Editing a Nanobody Against a Trm112 Family Protein

The target is a Trm112 family protein from Candidatus Nitrosotenuis sp., and the binder is a nanobody of 123 residues. All structures and outcomes here are model predictions, not experimental results.

Target: MNKKMMDMLVCPIDKHFPLELIEIKSKQDIVMEGALFCVKCARFYPIIEEIPIMLPDELRDKKQDMDFLKNNKNTLPQKIIKDAKPWHL

Starting design: QVQLVESGGGLVQAGGSLRLSCAASGFTRYLTVMGWYRQAPGKEREFVAAINLRTGSTYYADSVKGRFTISRDNAKNTVYLQMNSLKPEDTAVYYCAVYGVVLRDNPGDYAYWGQGTQVTVSS

Modelled complex:
Amino acid sequence: MNKKMMDMLVCPIDKHFPLELIEIKSKQDIVMEGALFCVKCARFYPIIEEIPIMLPDELRDKKQDMDFLKNNKNTLPQKIIKDAKPWHL
Amino acid sequence: QVQLVESGGGLVQAGGSLRLSCAASGFTRYLTVMGWYRQAPGKEREFVAAINLRTGSTYYADSVKGRFTISRDNAKNTVYLQMNSLKPEDTAVYYCAVYGVVLRDNPGDYAYWGQGTQVTVSS
């Protein structure tokens, strides 16, 4: 994901702006792995292979999301790891 | 913006089959899910099927499960809906939908919609 997208992205659920960006793996202006977080509804959205996965809850892949959280539990903030929606560790 | 073109609708007898296609064009970089909704006259638009473009995971409404199959061709940004064992109650306009990112300067929903293709199942 190009970091310039942060000036335009809103939460798909509640349209909240701005989203919070957590960078896990980046190169220059490109986030290769990370998370977007909505402070209003407490939802997180993984960034995987440079693509932000911004889906409604019914279209989320729970296994993928749980694996993402497990693999990044030491890098992601506790508000995501312990308390985020639609699921957390 | 994303443009969606549906094709493959038509008239078929009950028990028959149709294959719908939906091709996405334009800004497709951040597309994540493509799927199908349908709307019969006098009814609300209802979910039919969706596929995750990255993982291949599929989702079906209970009413079509086991009869309909969604598939993808990521090289063409295209999804297909194979509809088997069609029933008169499957008669509707079928709309392609795609999910990507939602932008602050676009007040629309997080899905883009096609123009629809008519499917008519006669008894």
């Amino acid at each position: 994901m190009n970091k310039k997208m942060m000036d335009m992205l809103v939460c798909p659920i509640d349209k909240h702006f701005p989203l919070e960006l957590i960078e896990i793996k980046s190169k220059q202006d490109i986030v290769m792995e990370g998370a977007l977080f909505c402070v209003k509804c407490a939802r997180f959205y993984p960034i995987i292979e440079e693509i932000p996965i911004m889906l409604p809850d019914e279209l989320r892949d729970k296994k993928q999301d749980m694996d993402f959280l497990k693999n990044n539990k030491n890098t992601l903030p506790q508000k995501i790891i312990k308390d985020a929606k639609p699921w957390h560790l | 913006q994303v443009q969606l073109v549906e094709s493959g609708g038509g008239l078929v007898q009950a028990g028959g089959s149709l294959r719908l296609s939906c091709a996405a064009s334009g800004f497709t970089r951040y597309l994540t899910v493509m799927g199908w909704y349908r709307q019969a006259p006098g009814k609300e638009r209802e979910f039919v099927a969706a596929i995750n473009l990255r993982t291949g995971s599929t989702y079906y409404a209970d009413s079509v499960k086991g009869r309909f199959t969604i598939s993808r061709d990521n090289a063409k940004n295209t999804v297909y809906l194979q509809m088997n064992s069609l029933k008169p109650e499957d008669t509707a306009v079928y709309y392609c939908a795609v999910y990507g990112v939602v932008l602050r300067d676009n007040p629309g929903d997080y899905a883009y919609w096609g123009q629809g293709t008519q499917v008519t199942v006669s008894s």

Numbering is sequential along each chain, not by an antibody scheme. The starting design engages the target with all three CDR loops. CDR1 lies against the target's N-terminus and the stretch from E50 to L55, while CDR2 reaches its Q64. CDR3 forms backbone hydrogen bonds with the target's M8 and V10 and covers nearby nonpolar residues. This design is the first lead.

1. The edits are V to A at position 102 and Y to N at position 110, both in CDR3. V102 bonds to the backbone of target V10 and packs against V10 and P12; Y110 rests on target P12 and P56. With both in place, the binder is predicted to outperform the starting design, and it becomes the current lead. A102 keeps valine's contacts, while N110 leaves P56 and hydrogen-bonds to the target's M54 backbone. Either edit could be responsible.

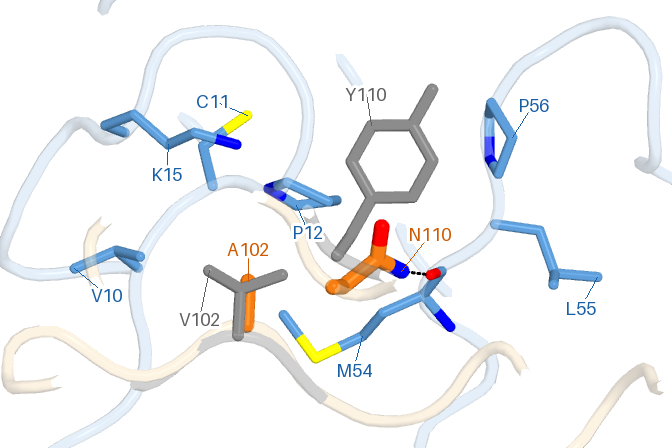
V102A and Y110N near target V10, P12, M54 and P56, with old side chains gray, new ones orange and target residues blue. These views use one predicted model apiece and draw its polar contacts as dashes; the text goes by what most predictions agree on, which may be fewer bonds.

2. In CDR1, R to K at position 29 replaces an arginine that forms a salt bridge with target E50. The variant is predicted to keep its affinity, and the current lead stays. Lysine loses the bridge and only grazes target I51, so this charge pair probably contributes little.

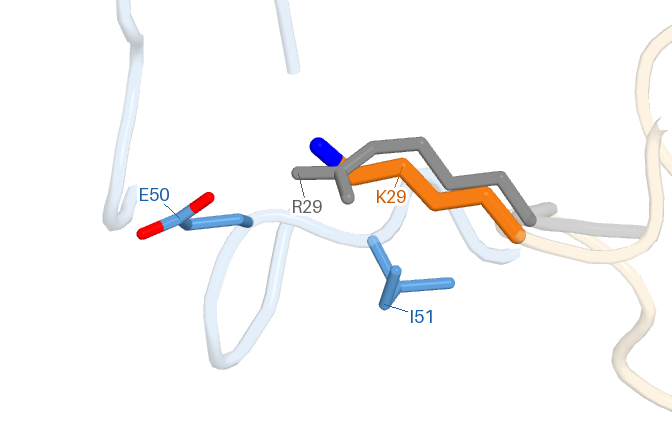
R29K beside target E50 and I51.

3. The edit A to I at position 102 enlarges the side chain lying against target V10 and P12. Following it, predicted binding is sharply reduced. Isoleucine keeps the same partners and the backbone bond, so the contacts do not explain the loss. A bulky, branched residue may fit poorly where the two backbones run so close.

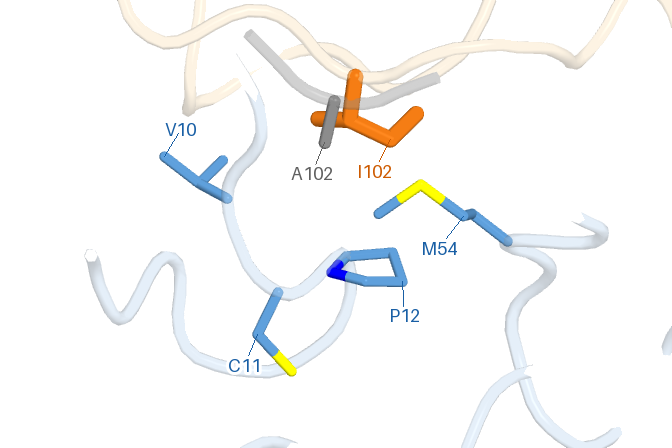
A102I beside target V10, P12 and M54.

4. This variant combines A to P at position 102 with R to D at position 104. A102 sits on target V10 and P12; R104 hydrogen-bonds to the target backbone at D7 and M8 and packs against M8 and F17. Where both edits are made, modelled affinity falls steeply. P102 adds contact with target M54 and binder T55 gains a bond to target D61, but D104 loses D7 and F17. Aspartate's short reach or proline's rigidity could be the cause.

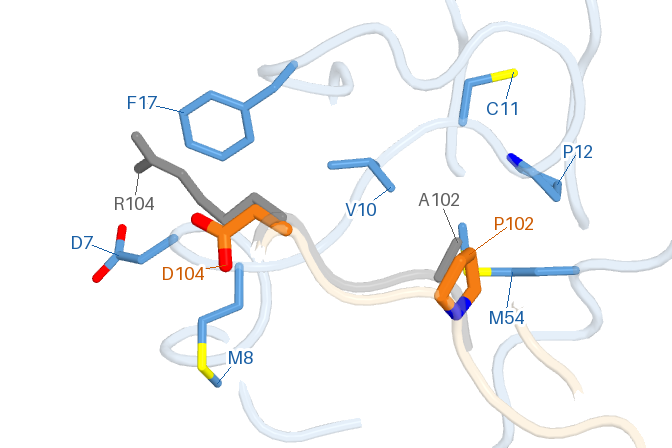
A102P and R104D near target D7, M8, V10, P12 and F17.

5. The edits are R to H at position 54 in CDR2 and G to W at position 108 in CDR3. R54 hydrogen-bonds to target Q64, and G108 skims target K15. The modelled interface is plausibly as stable as before, and the pair is not kept. Neither new residue holds a steady contact, though binder T55 again bonds to target D61. Both positions appear peripheral.

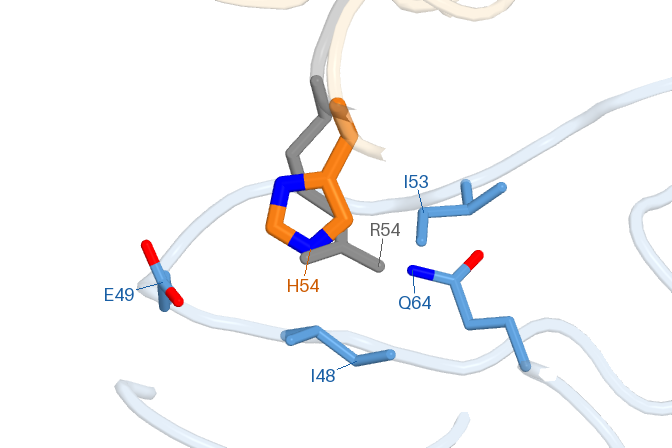
R54H near target I48, E49, I53 and Q64.

6. The edit L to V at position 103 shortens a side chain resting on target M8. When introduced, it has essentially no effect on predicted binding and is not carried forward. Valine still reaches M8, which suggests that a modest nonpolar group suffices.

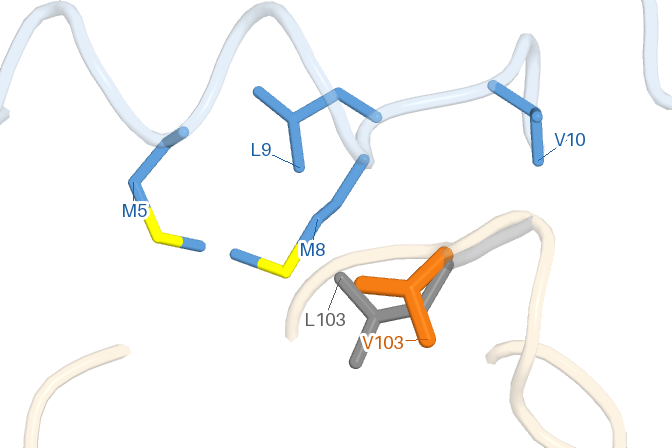
L103V near target M5, M8 and L9.

7. The edit L to F at position 103 swaps the leucine on target M8 for an aromatic ring. With it in place, the binder is predicted to match the current lead, which stays. Phenylalanine spreads across target M5, M8 and L9, but the wider contact brings no evident benefit.

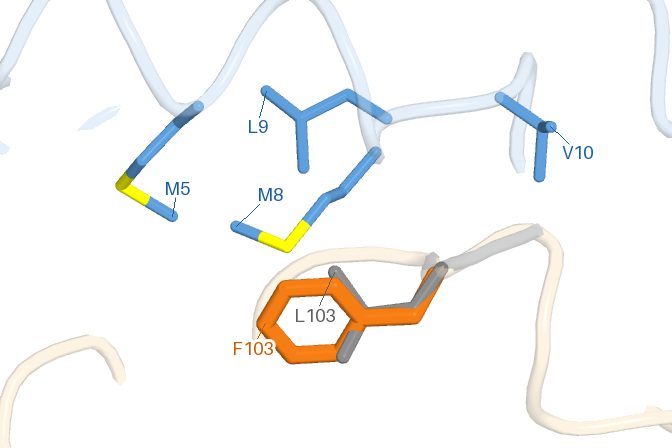
L103F near target M5, M8 and L9.

8. In CDR3, V to P at position 101 replaces a valine packed against target L9, P52 and M54. The variant gains predicted affinity and becomes the current lead. Proline rests on target M5 instead, and the binder's framework residue F47 now meets target L59. The ring may hold the loop in a favorable shape, subtly reseating the nanobody.

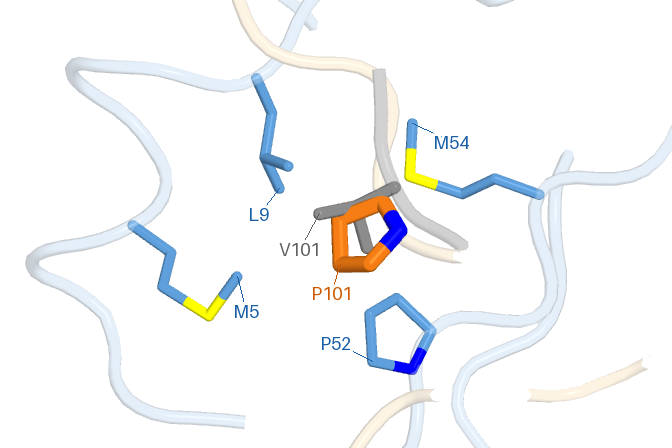
V101P among target M5, L9, P52 and M54.

9. The edits are Y to L at position 30 and R to Q at position 54. Y30 covers target M5, I51 and P52, while R54 here only brushes target I48, E49, I53 and Q64. Following the edits, predicted binding is essentially unaltered, and neither is kept. L30 retains M5 and I51 but loses P52; Q54 packs against I53 and hydrogen-bonds to Q64. Both may be tolerated, or their effects may cancel.

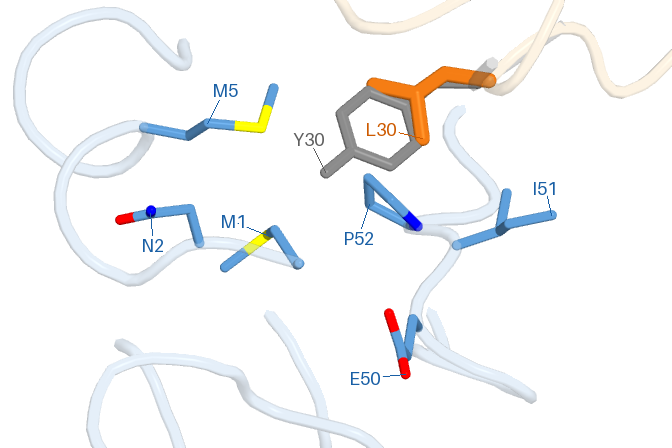
Y30L near target M5, I51 and P52.

10. The edit R to A at position 29 trims an arginine that, in the current lead, just grazes target I51. Where it is made, computed affinity is preserved, and the lead is unchanged. Alanine makes the same faint contact. As with lysine, the result suggests that little depends on this side chain.

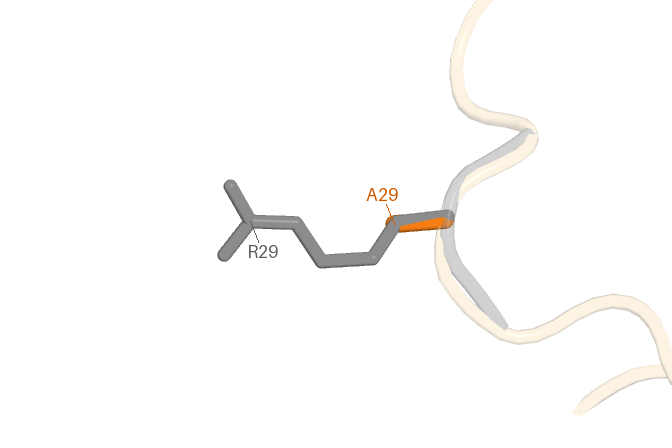
R29A, with no target residue close enough to be drawn.

11. In CDR2, S to T at position 57 adds a methyl group to a serine in marginal contact with target D61. The modelled interface is plausibly more stable, and this variant becomes the current lead. Threonine hydrogen-bonds to D61, perhaps because its branching orients the hydroxyl toward the carboxylate.

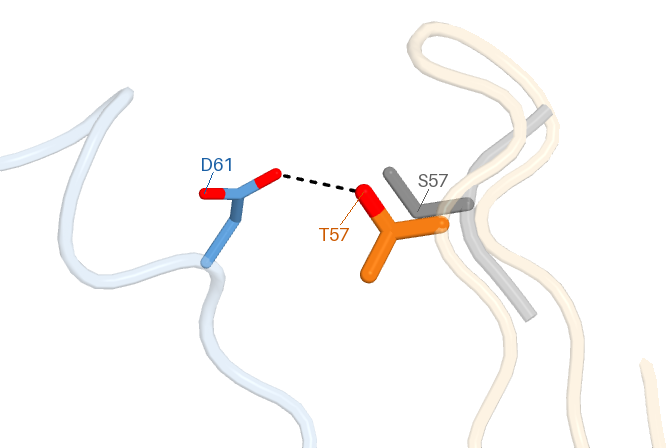
S57T beside target D61.

12. This variant pairs V to I at position 33 with R to T at position 54. V33 packs against target L55; R54 now forms a salt bridge with target E49 and a hydrogen bond to Q64. When introduced together, the edits severely impair predicted binding. I33 still meets L55, while T54 loses both polar links. Since variants carrying histidine or glutamine at 54 held level, crowding by isoleucine is a reasonable suspect, but neither edit is tested alone.

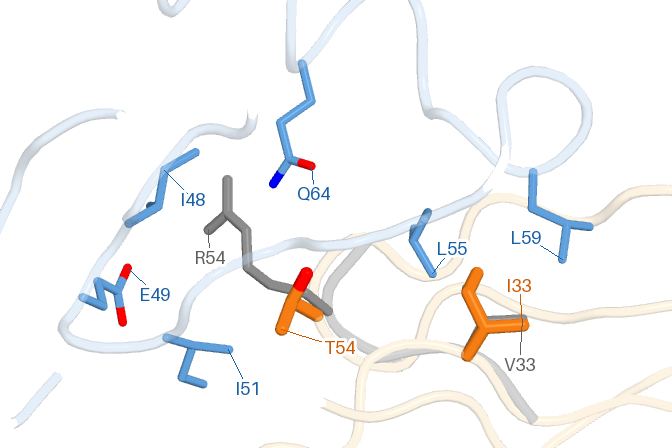
V33I and R54T near target E49, I51, L55 and Q64.

13. The edits are T to W at position 57 and R to E at position 104. T57 bonds to target D61, and R104 engages target D7, M8 and F17. With both in place, the binder is predicted to underperform the current lead. W57 merely brushes D61, binder T55 loses its own bond to that residue, and E104 only skims target M8 and V10. Two areas of contact loosen at once, so either edit may account for the decline.

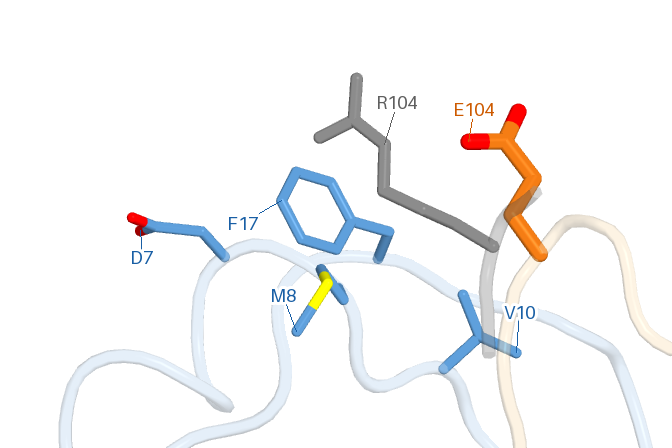
R104E near target D7, M8, V10 and F17.

14. The edit P to G at position 101 removes the ring resting on target M5. The variant loses much of its predicted affinity. No reliable placement emerges, so its contacts cannot be read. Glycine offers neither the nonpolar surface nor the backbone restraint of valine and proline, and may leave CDR3 too flexible.

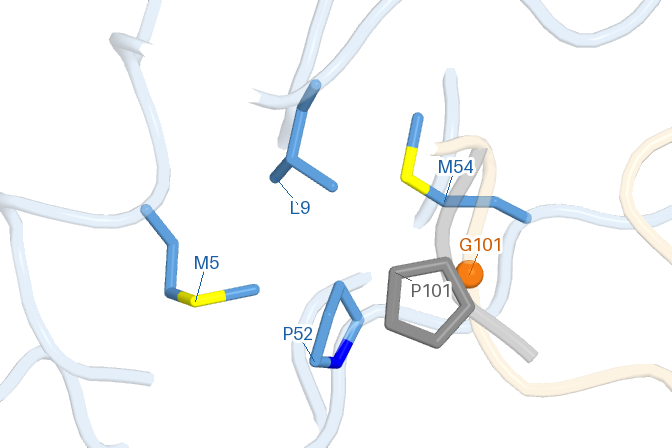
P101G near target M5, L9, P52 and M54.

15. The edit T to V at position 55 replaces a threonine hydrogen-bonded to target D61 with a nonpolar residue of similar shape. Following it, predicted binding is about the same, and the current lead stays. Valine lightly touches target D61 and Q64, and binder N110 picks up contact with target P12. The lost bond seems dispensable, perhaps because binder T57 also serves D61.

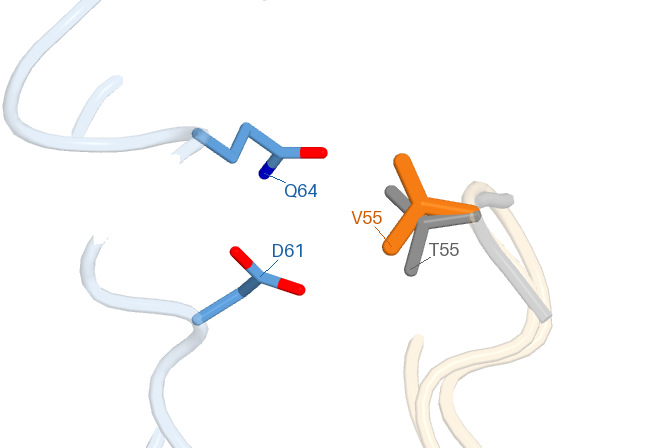
T55V near target D61 and Q64.

16. The edit A to I at position 102 is now made in a lead carrying P101 and T57, with alanine still against target V10 and P12. Here, modelled affinity drops heavily. Isoleucine keeps V10 but loses P12; binder P101 gains target L9, and binder T55 loses its bond to target D61. The extra bulk may shift the whole binder.

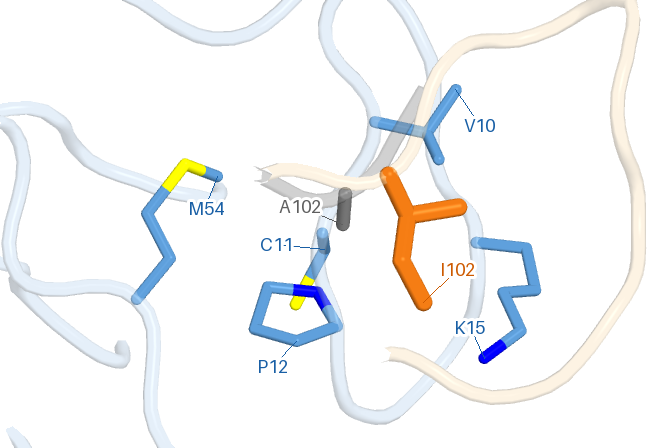
A102I near target V10, P12 and M54.

17. The edit L to F at position 103 is likewise repeated in this lead, where leucine still rests on target M8. The modelled interface is plausibly as stable as before, and the edit is not kept. Phenylalanine again covers target M5, M8 and L9, suggesting that this patch has spare room but little to gain from filling it.

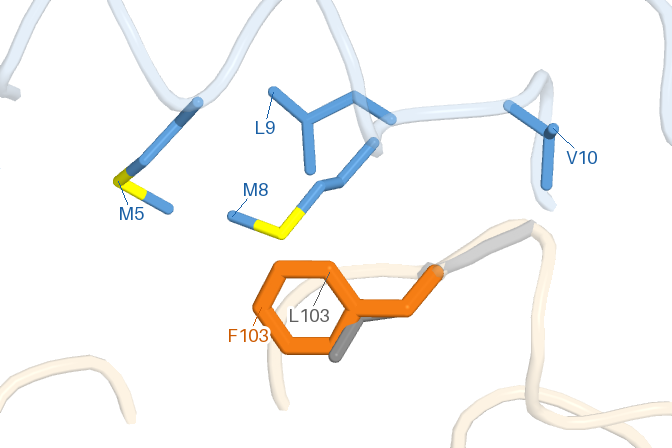
L103F beside target M5, M8 and L9.

The best design is variant 11, which carries S57T, V101P, V102A and Y110N. It is predicted to bind far better than the starting design, and its interface is modelled with confidence.

Final design: QVQLVESGGGLVQAGGSLRLSCAASGFTRYLTVMGWYRQAPGKEREFVAAINLRTGTTYYADSVKGRFTISRDNAKNTVYLQMNSLKPEDTAVYYCAVYGPALRDNPGDNAYWGQGTQVTVSS

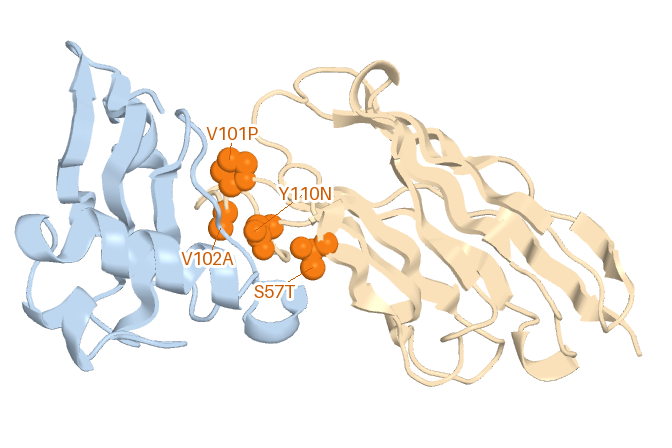
The final complex, with the target pale blue, the binder pale orange and side chains that differ from the start as orange spheres.

Against this target, the predictions favor a CDR3 that lies close along the backbone at target M8 and V10. That means a restraining proline at binder position 101 and a small alanine at 102, avoiding glycine at the first and isoleucine at the second. Position 103 accepts nonpolar side chains of several sizes. R104, reaching target D7 and F17, and N110, bonding to the target's M54 backbone, belong to the favored design, though neither is tested alone. Both variants with an acid at 104 fare worse, each alongside another edit.

Elsewhere, the predictions favor threonine at binder position 57 as a hydrogen-bond donor to target D61. Binder V33, F47, Y59 and Y99 cover the nonpolar surface around target L55 and L59, and pairing isoleucine at 33 with threonine at 54 is best avoided. Positions 29 and 55 are more forgiving: a salt bridge or hydrogen bond can be present in a model yet add little to predicted affinity.